Substitutions in a nanobody designed against a tail assembly chaperone

The target is a tail assembly chaperone from Alphaproteobacteria: MADRTFTITKDGDEIPVIYTDDVLSEFRENKVALVDAEIETLRDRLFDRDDPPADAPRGADTRLGIVGPLIMEALDEGKETVVAQCVLWLAARHPEITGLEIFFGQFRYVSTAGADGASSMVH

The starting nanobody binder, numbered sequentially along its chain, is: QVQLQESGGGSVQAGGSLRLSCVASGSIASIDEMDWYRQAPGKQRELVAGINGDGFKNYGDFVKGRFTISRDNAKNTVYLQMDSLKPEDTAVYYCAADEGILGVSGKQYWGHGTQVTVSS

The two are predicted to dock like this:
């Protein structure tokens, strides 16, 4: 039985989110599509509330722009259960993403693919 | 519709214990996480504990290991075991649930609350 770790760094403090392959497999089978729908509903609600600048690139998973802020809000509210579900969603839909950095109210994803490039971090 | 019913509140001396129960009924298939909140007079409502369908738990910072949340899925019941109670724990305790796994896009349900009074 292997543990997996998704690392959140918030203002220099590391917050590891630990889960097993079995937990991830159950999430994929039973929950991931439901979580997709929740994220997509929130995304559609946010666009209806405000008319944001047209800056969503084609082909990018726009749900990543929803999930990062959800994690930040859940951490601020002490809802670690919501953080865990968001992390499982990331592991299921974006396995290349291994962490999240939060700095001064901003966030960026940490990815294995970008760690070796000309720049230091991948979005 | 989902109905949430709390029980187990009461009066106890400091250092004592209480066990709260919350039973969910109705259209509960869409409910994953169930939470306990509390509200003391003149204070804002604050999260005490939560537990989801996968067994993930979280607690408010003030709990400091004194409370334990648990769940009986067969009875659709969530429990809050409260030990080492302090007068500062005096509040109305509410059971809450949100539709969905993240609880961010659906309806929210609340029980009527149960009074906990801890005397010094």
């Amino acid at each position: 039985m292997a543990d997996r770790t998704f690392t959140i760094t918030k203002d220099g403090d590391e917050i590891p989110v630990i889960y097993t392959d079995d937990v991830l497999s159950e999430f994929r089978e039973n929950k991931v599509a439901l979580v997709d729908a929740e994220i997509e509903t929130l995304r559609d609600r946010l666009f209806d509330r405000d008319d944001p600048p047209a800056d969503a690139p084609r082909g990018a998973d726009t749900r990543l722009g929803i999930v990062g802020p959800l994690i930040m809000e859940a951490l601020d509210e002490g809802k670690e259960t919501v953080v865990a579900q968001c992390v499982l969603w990331l592991a299921a839909r974006h396995p290349e993403i291994t962490g999240l950095e939060i700095f001064f109210g901003q966030f960026r994803y940490v990815s294995t693919a970008g760690a070796d490039g000309a720049s230091s971090m991948v979005h | 519709q989902v109905q949430l019913q709390e029980s187990g509140g009461g009066s106890v001396q400091a250092g004592g214990s209480l066990r709260l129960s919350c039973v969910a009924s109705g259209s509960i298939a869409s409910i994953d996480e169930m939470d306990w909140y509390r509200q003391a007079p003149g204070k804002q409502r604050e999260l005490v504990a939560g537990i989801n369908g996968d067994g993930f738990k979280n607690y408010g910072d003030f709990v400091k290991g004194r409370f334990t949340i648990s769940r009986d899925n067969a009875k659709n019941t969530v429990y809050l075991q409260m030990d080492s109670l302090k007068p500062e724990d005096t509040a109305v305790y509410y059971c809450a649930a949100d539709e969905g796994i993240l609880g961010v896009s659906g309806k929210q349900y609340w029980g009527h609350g149960t009074q906990v009074t801890v005397s010094s």

Nothing here is measured in the laboratory; all structures and effects on binding are computed predictions.

The first mutant is Phe56→Met/Gly103→Ser/Val104→Tyr/Ser105→Gly, with the starting design as template. Phe56, in CDR2, rests on target Thr81 and Ala84. In CDR3, the Gly103 backbone hydrogen-bonds to target Glu38, Val104 contacts Leu42 and Leu70, Ser105 contacts Glu38 and Thr41, and the backbones of the last two bond to Arg45. With these substitutions, the complex is predicted to form about as readily. Met56 keeps the same partners and Tyr104 additionally reaches target Glu73, while position 103 loses its bond to Glu38 and position 104 its bond to Arg45. Gains and losses may cancel, and the template stays.

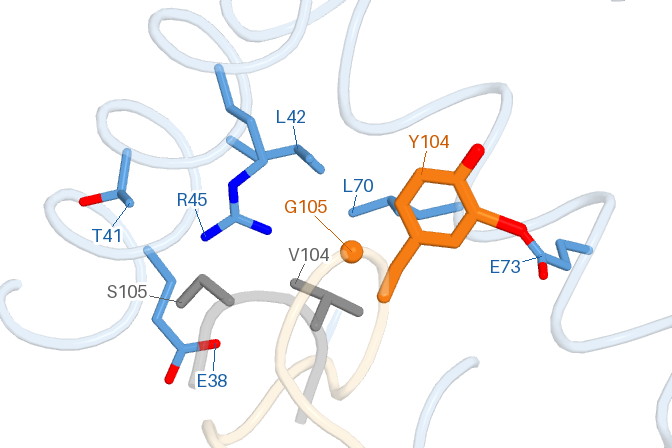
Val104→Tyr and Ser105→Gly near target Glu38, Leu42, Arg45 and Leu70, with old side chains in gray, new ones in orange and target residues in blue. Each close-up shows one of several predicted models, with close polar atoms joined by dashes; the text counts only contacts that most of the models share.

Asp32→Gln/Asp54→Arg replaces acidic residues in CDR1 and CDR2 that both form salt bridges with target Lys31; Asp54 also hydrogen-bonds to Gln85. Here the predicted call is that binding is sharply down. The mutant cannot be placed reliably on the target. Removing both negative charges and putting a bulky cation near Lys31 may make this patch repulsive.

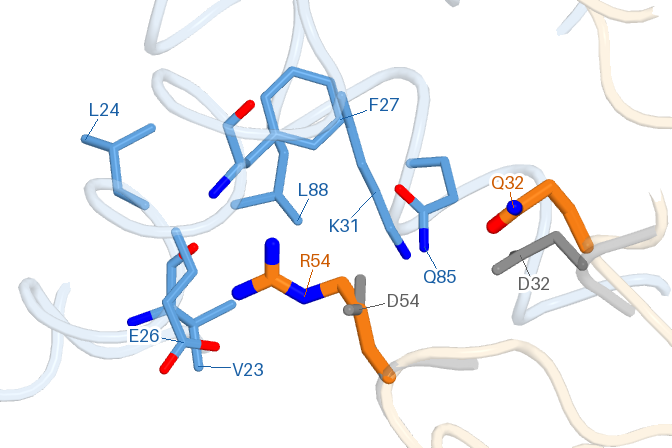
Asp32→Gln and Asp54→Arg, overlaid on the template's pose, near target Phe27, Lys31 and Gln85.

Asn52→Thr/Val104→Leu alters a CDR2 residue that only grazes target Thr81 and Gln85, together with the valine on Leu42 and Leu70. The pair is evaluated computationally, and the call is favorable. Thr52 settles against Thr81, Leu104 adds contact with Glu38, and binder Phe56 reaches Val23. Closer packing apparently outweighs the loss of several polar links, including those from framework Asp35 and Tyr37 to target Lys79. This mutant becomes the template.

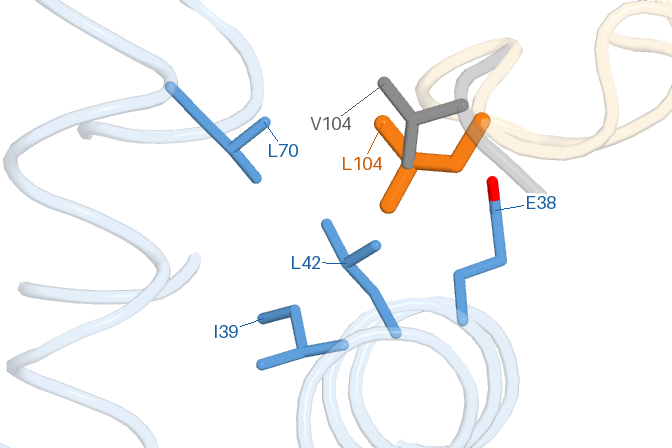
Val104→Leu among target Glu38, Ile39, Leu42 and Leu70.

Thr52→Lys/Asn58→Gly changes the threonine on target Thr81 and a CDR2 asparagine that touches Glu80 and hydrogen-bonds to the backbone of Gly78, in a target loop. This renders the binder far less potent in the prediction, with no dependable binding mode. Lysine may be too long for the space beside Thr81, and glycine has no side chain to reach the loop; either could be responsible.

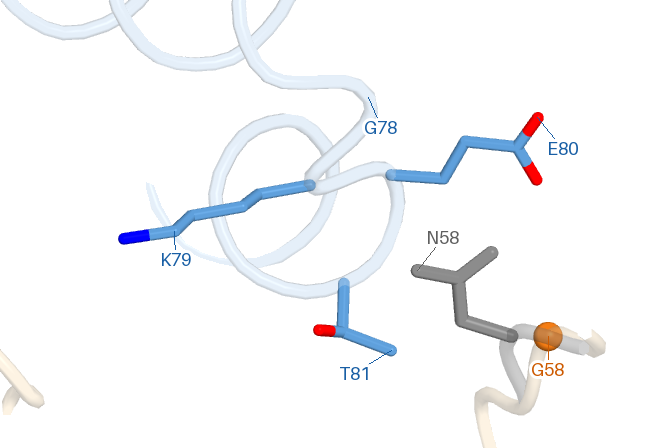
Asn58→Gly, overlaid on the template's pose, beside target Gly78, Lys79, Glu80 and Thr81.

Thr52→Gln/Ile101→Thr again replaces the contact with target Thr81. Ile101, in CDR3, lies against the target's helical residues Lys31, Leu34, Val35 and Gln85, with its backbone bonded to Glu38. When it comes to this pair, modelled binding gets much worse, and the binder's position is uncertain. Threonine offers less nonpolar surface to Leu34 and Val35, and glutamine may crowd position 52.

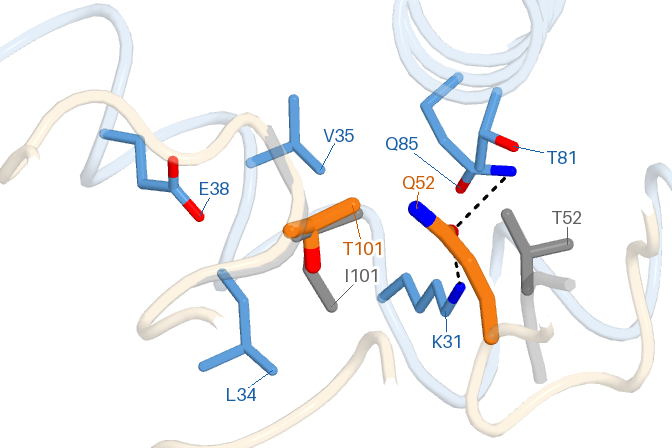
Ile101→Thr and Thr52→Gln near target Leu34, Val35, Thr81 and Gln85.

Gly53→Gln/Phe56→Tyr/Ile101→Thr/Leu102→Gln spans CDR2 and CDR3. Gly53 has no persistent contact, Phe56 now touches target Val23, Ala84 and Leu88, and Ile101 covers Leu34 and Val35. Leu102 sits among Val35, Glu38, Gln85 and Cys86, with a backbone bond to Glu38. If the binder takes these substitutions, the complex is expected to form far less readily. No credible arrangement emerges, plausibly because several hydrophobic contacts become more polar at once.

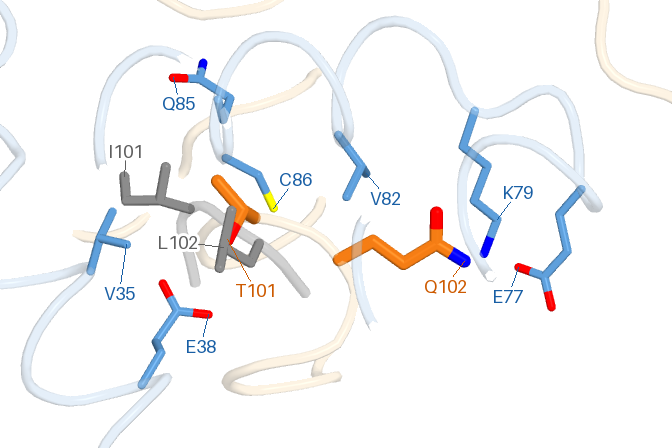
Leu102→Gln and Ile101→Thr, overlaid on the template's pose, with target Val35, Glu38, Val82 and Gln85.

Glu33→Thr/Asn58→Thr/Leu102→Lys/Leu104→Arg replaces a CDR1 glutamate that touches and hydrogen-bonds to target Thr81, the asparagine bonded to Gly78, and the leucines on Val35 and on Leu42 and Leu70. The computed call is that binding is steeply down, with no well-defined complex. Although target Glu38 is close by, the cost of burying cations on a largely nonpolar surface probably exceeds any attraction. The threonines cannot be judged separately.

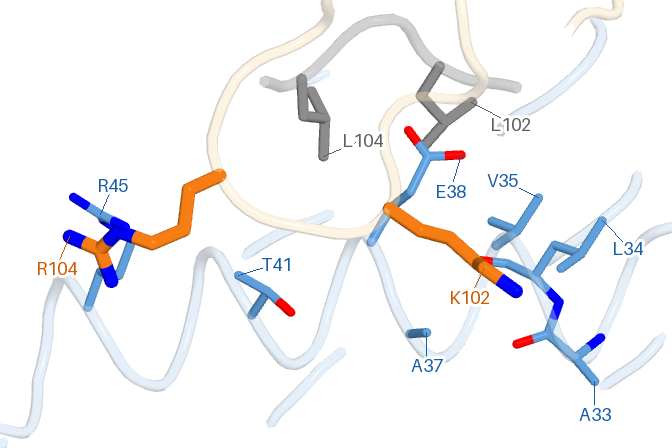
Leu102→Lys and Leu104→Arg, overlaid on the template's pose, near target Leu34, Val35, Glu38 and Arg45.

Leu104→Val restores the starting residue where leucine contacts target Glu38, Leu42 and Leu70, leaving binder Thr52 in place. The model's verdict is unfavorable. Valine retains Leu42 and Leu70 but no longer touches Glu38, and binder Phe56 shifts from Val23 and Leu88 toward Thr81. This isolated reversal supports a contribution from Leu104 to the earlier gain, probably through its longer reach.

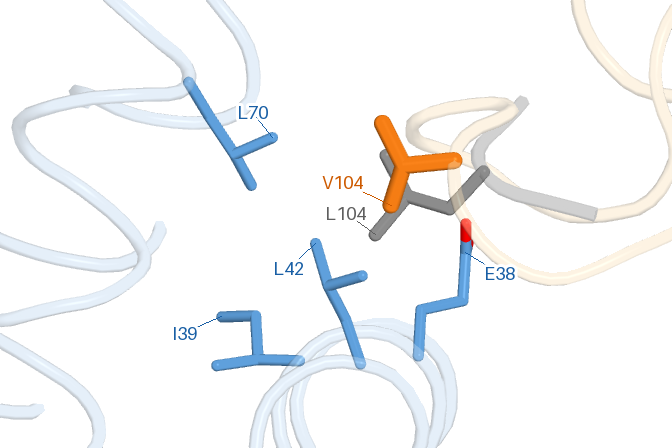
Leu104→Val beside target Glu38, Ile39, Leu42 and Leu70.

Leu102→Val shortens the side chain lodged among target Val35, Glu38, Gln85 and Cys86. It leaves the binder much less potent, as modelled. Val102 keeps the backbone bond and most neighbors but loses Gln85, as does binder Asp54. These modest changes hardly explain so large a drop, though leucine may be needed to fill the space between the target's helices.

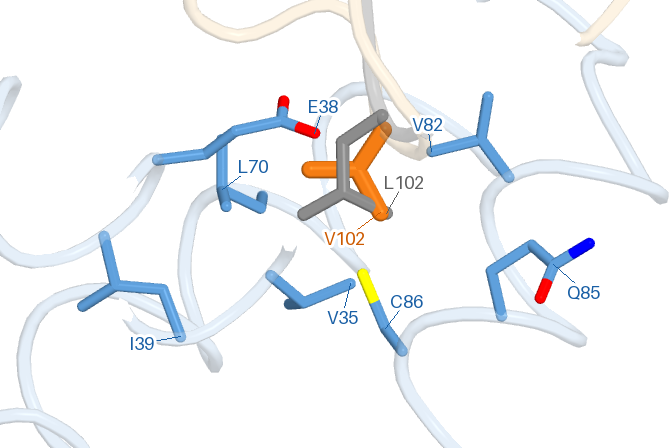
Leu102→Val among target Val35, Glu38, Gln85 and Cys86.

Leu102→Arg/Leu104→Lys changes only the CDR3 leucines, which together cover target Val35, Glu38, Leu42, Leu70, Gln85 and Cys86. For this pair, predicted binding gets far worse, and no trustworthy placement is found. With positions 33 and 58 untouched, the result strengthens the inference that this surface suits aliphatic side chains better than cations.

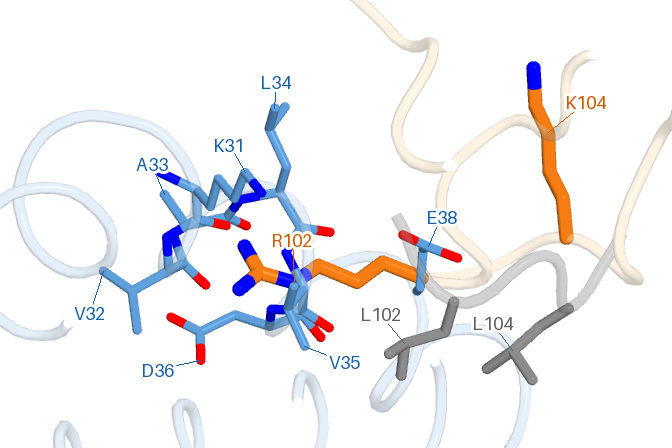
Leu102→Arg and Leu104→Lys, overlaid on the template's pose, near target Lys31, Leu34, Val35 and Glu38.

Asn58→Phe puts an aromatic ring in place of the amide that bonds to the target's Gly78 backbone and touches Glu80. With this substitution, the complex is predicted to form much less readily. Phe58 leans on Thr81 instead, and binder Asp54 loses its bond to Gln85. The loop's backbone seems to need a hydrogen-bonding partner, which phenylalanine's ring cannot supply.

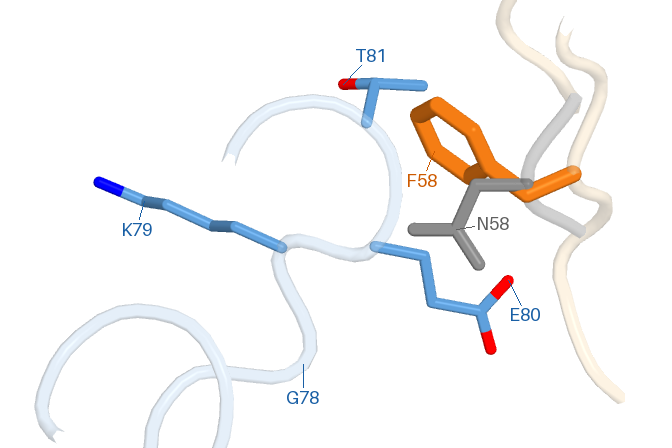
Asn58→Phe beside target Gly78, Lys79, Glu80 and Thr81.

Phe56→Arg/Ile101→Tyr/Leu102→Phe/Leu104→Asn replaces the ring on target Val23, Ala84 and Leu88, along with the aliphatic CDR3 residues that run from Leu34 and Val35 to Leu42 and Leu70. The call from the model is that binding is far down, and the geometry of the complex is unresolved. Aromatics may be too bulky at 101 and 102, while arginine and asparagine match their nonpolar surroundings poorly. No single cause can be assigned.

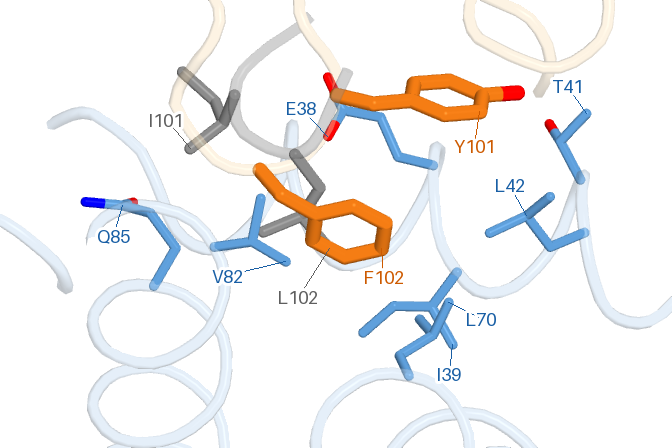
Leu102→Phe and Ile101→Tyr with target Glu38, Leu42, Val82 and Gln85.

Asp54→Ala removes a salt bridge to target Lys31 and a hydrogen bond to Gln85. Its predicted effect on binding is favorable. Ala54 merely brushes Val23, and binder Thr52 gains contact with Gln85, while Ile101 loses Gln85 and Leu104 loses Leu42. The contacts do not clearly explain the gain. The aspartate's bonds may not repay the cost of shedding its water, especially with binder Asp32 available to Lys31. Ala54 is carried into the template.

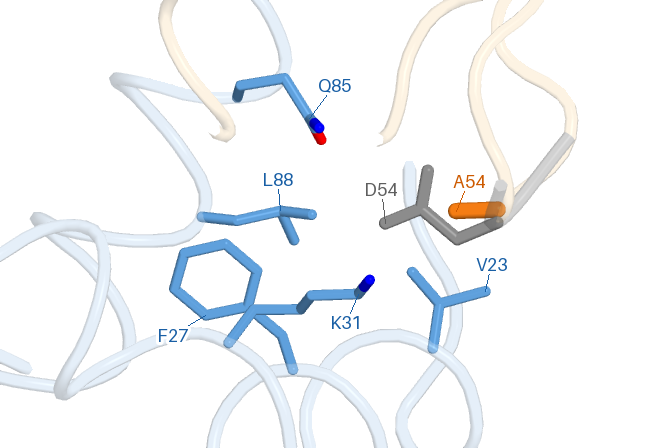
Asp54→Ala near target Val23, Phe27, Lys31 and Gln85.

Ile101→Pro changes the residue that lies on target Lys31, Leu34 and Val35 and bonds through its backbone to Glu38. This renders the binder neither clearly more nor less potent in the prediction. Proline preserves the packing but lacks the amide hydrogen for that bond, while the backbone of binder Ile31 gains a bond to target Lys31. A compact nonpolar ring seems an adequate replacement, but the template keeps isoleucine.

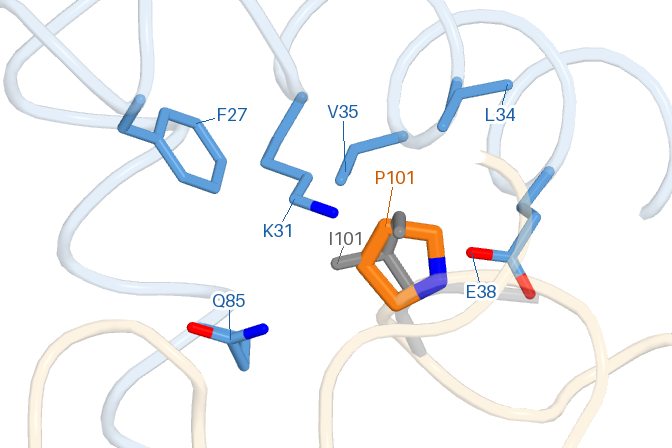
Ile101→Pro against target Lys31, Leu34, Val35 and Glu38.

Glu33→Ile/Asn58→Gln/Asp98→Pro/Ile101→Pro alters the glutamate on target Thr81, the asparagine bonded to Gly78, a CDR3 aspartate with no lasting target contact, and the isoleucine on Lys31, Leu34 and Val35. With this combination, computed binding gets better. Ile33 covers Thr81 and Val82, and the longer Gln58 bonds to the backbones of Gly78, Glu80 and Thr81. Pro101 touches Leu34, Val35 and Glu38, with a backbone bond to Gln85, and binder Ala54 now meets Glu26 and Phe27. Pro98 remains out of contact but may stiffen CDR3. Added nonpolar packing and a better grip on the loop plausibly help, although no substitution can be credited alone. All are retained.

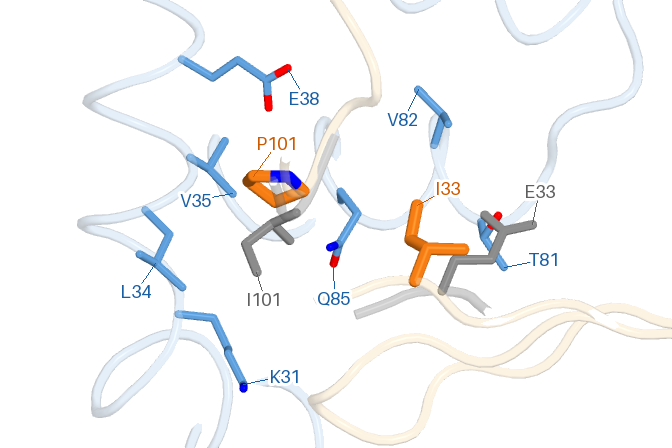
Ile101→Pro and Glu33→Ile near target Leu34, Val35, Thr81, Val82 and Gln85.

This last mutant is the best design overall, with a confidently modelled interface and far better predicted binding than the start. It carries Glu33→Ile/Asn52→Thr/Asp54→Ala/Asn58→Gln/Asp98→Pro/Ile101→Pro/Val104→Leu, and its sequence is: QVQLQESGGGSVQAGGSLRLSCVASGSIASIDIMDWYRQAPGKQRELVAGITGAGFKQYGDFVKGRFTISRDNAKNTVYLQMDSLKPEDTAVYYCAAPEGPLGLSGKQYWGHGTQVTVSS

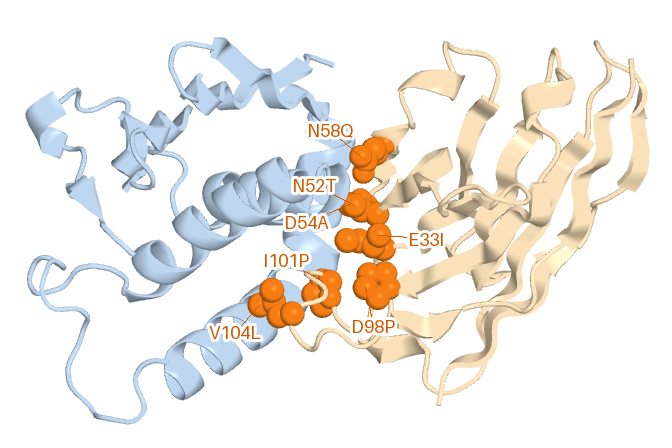
The whole final complex, with the target in pale blue, the binder in pale orange and side chains that differ from the start as orange spheres.

For this target, the predictions favor nonpolar CDR3 side chains laid along the helical surface around Glu38: proline or isoleucine at binder position 101 against Leu34 and Val35, leucine at 102 between Val35 and Gln85, and leucine at 104 against Leu42 and Leu70. The backbone of positions 102 to 104 supplies hydrogen bonds to Glu38. At position 58 they favor an amide that reaches the target backbone around Gly78, and at 54 a small alanine over aspartate. The best design also covers target Thr81 with Ile33, Thr52 and Phe56 and pairs Asp32 with target Lys31, though these choices are not tested singly.

The predictions argue most directly against shortening Leu102 or Leu104 to valine and against phenylalanine at 58. On evidence from combined substitutions, they also disfavor charged or polar side chains at 101, 102 and 104, long side chains at 52, and exchanging the acids near target Lys31 for a net positive charge.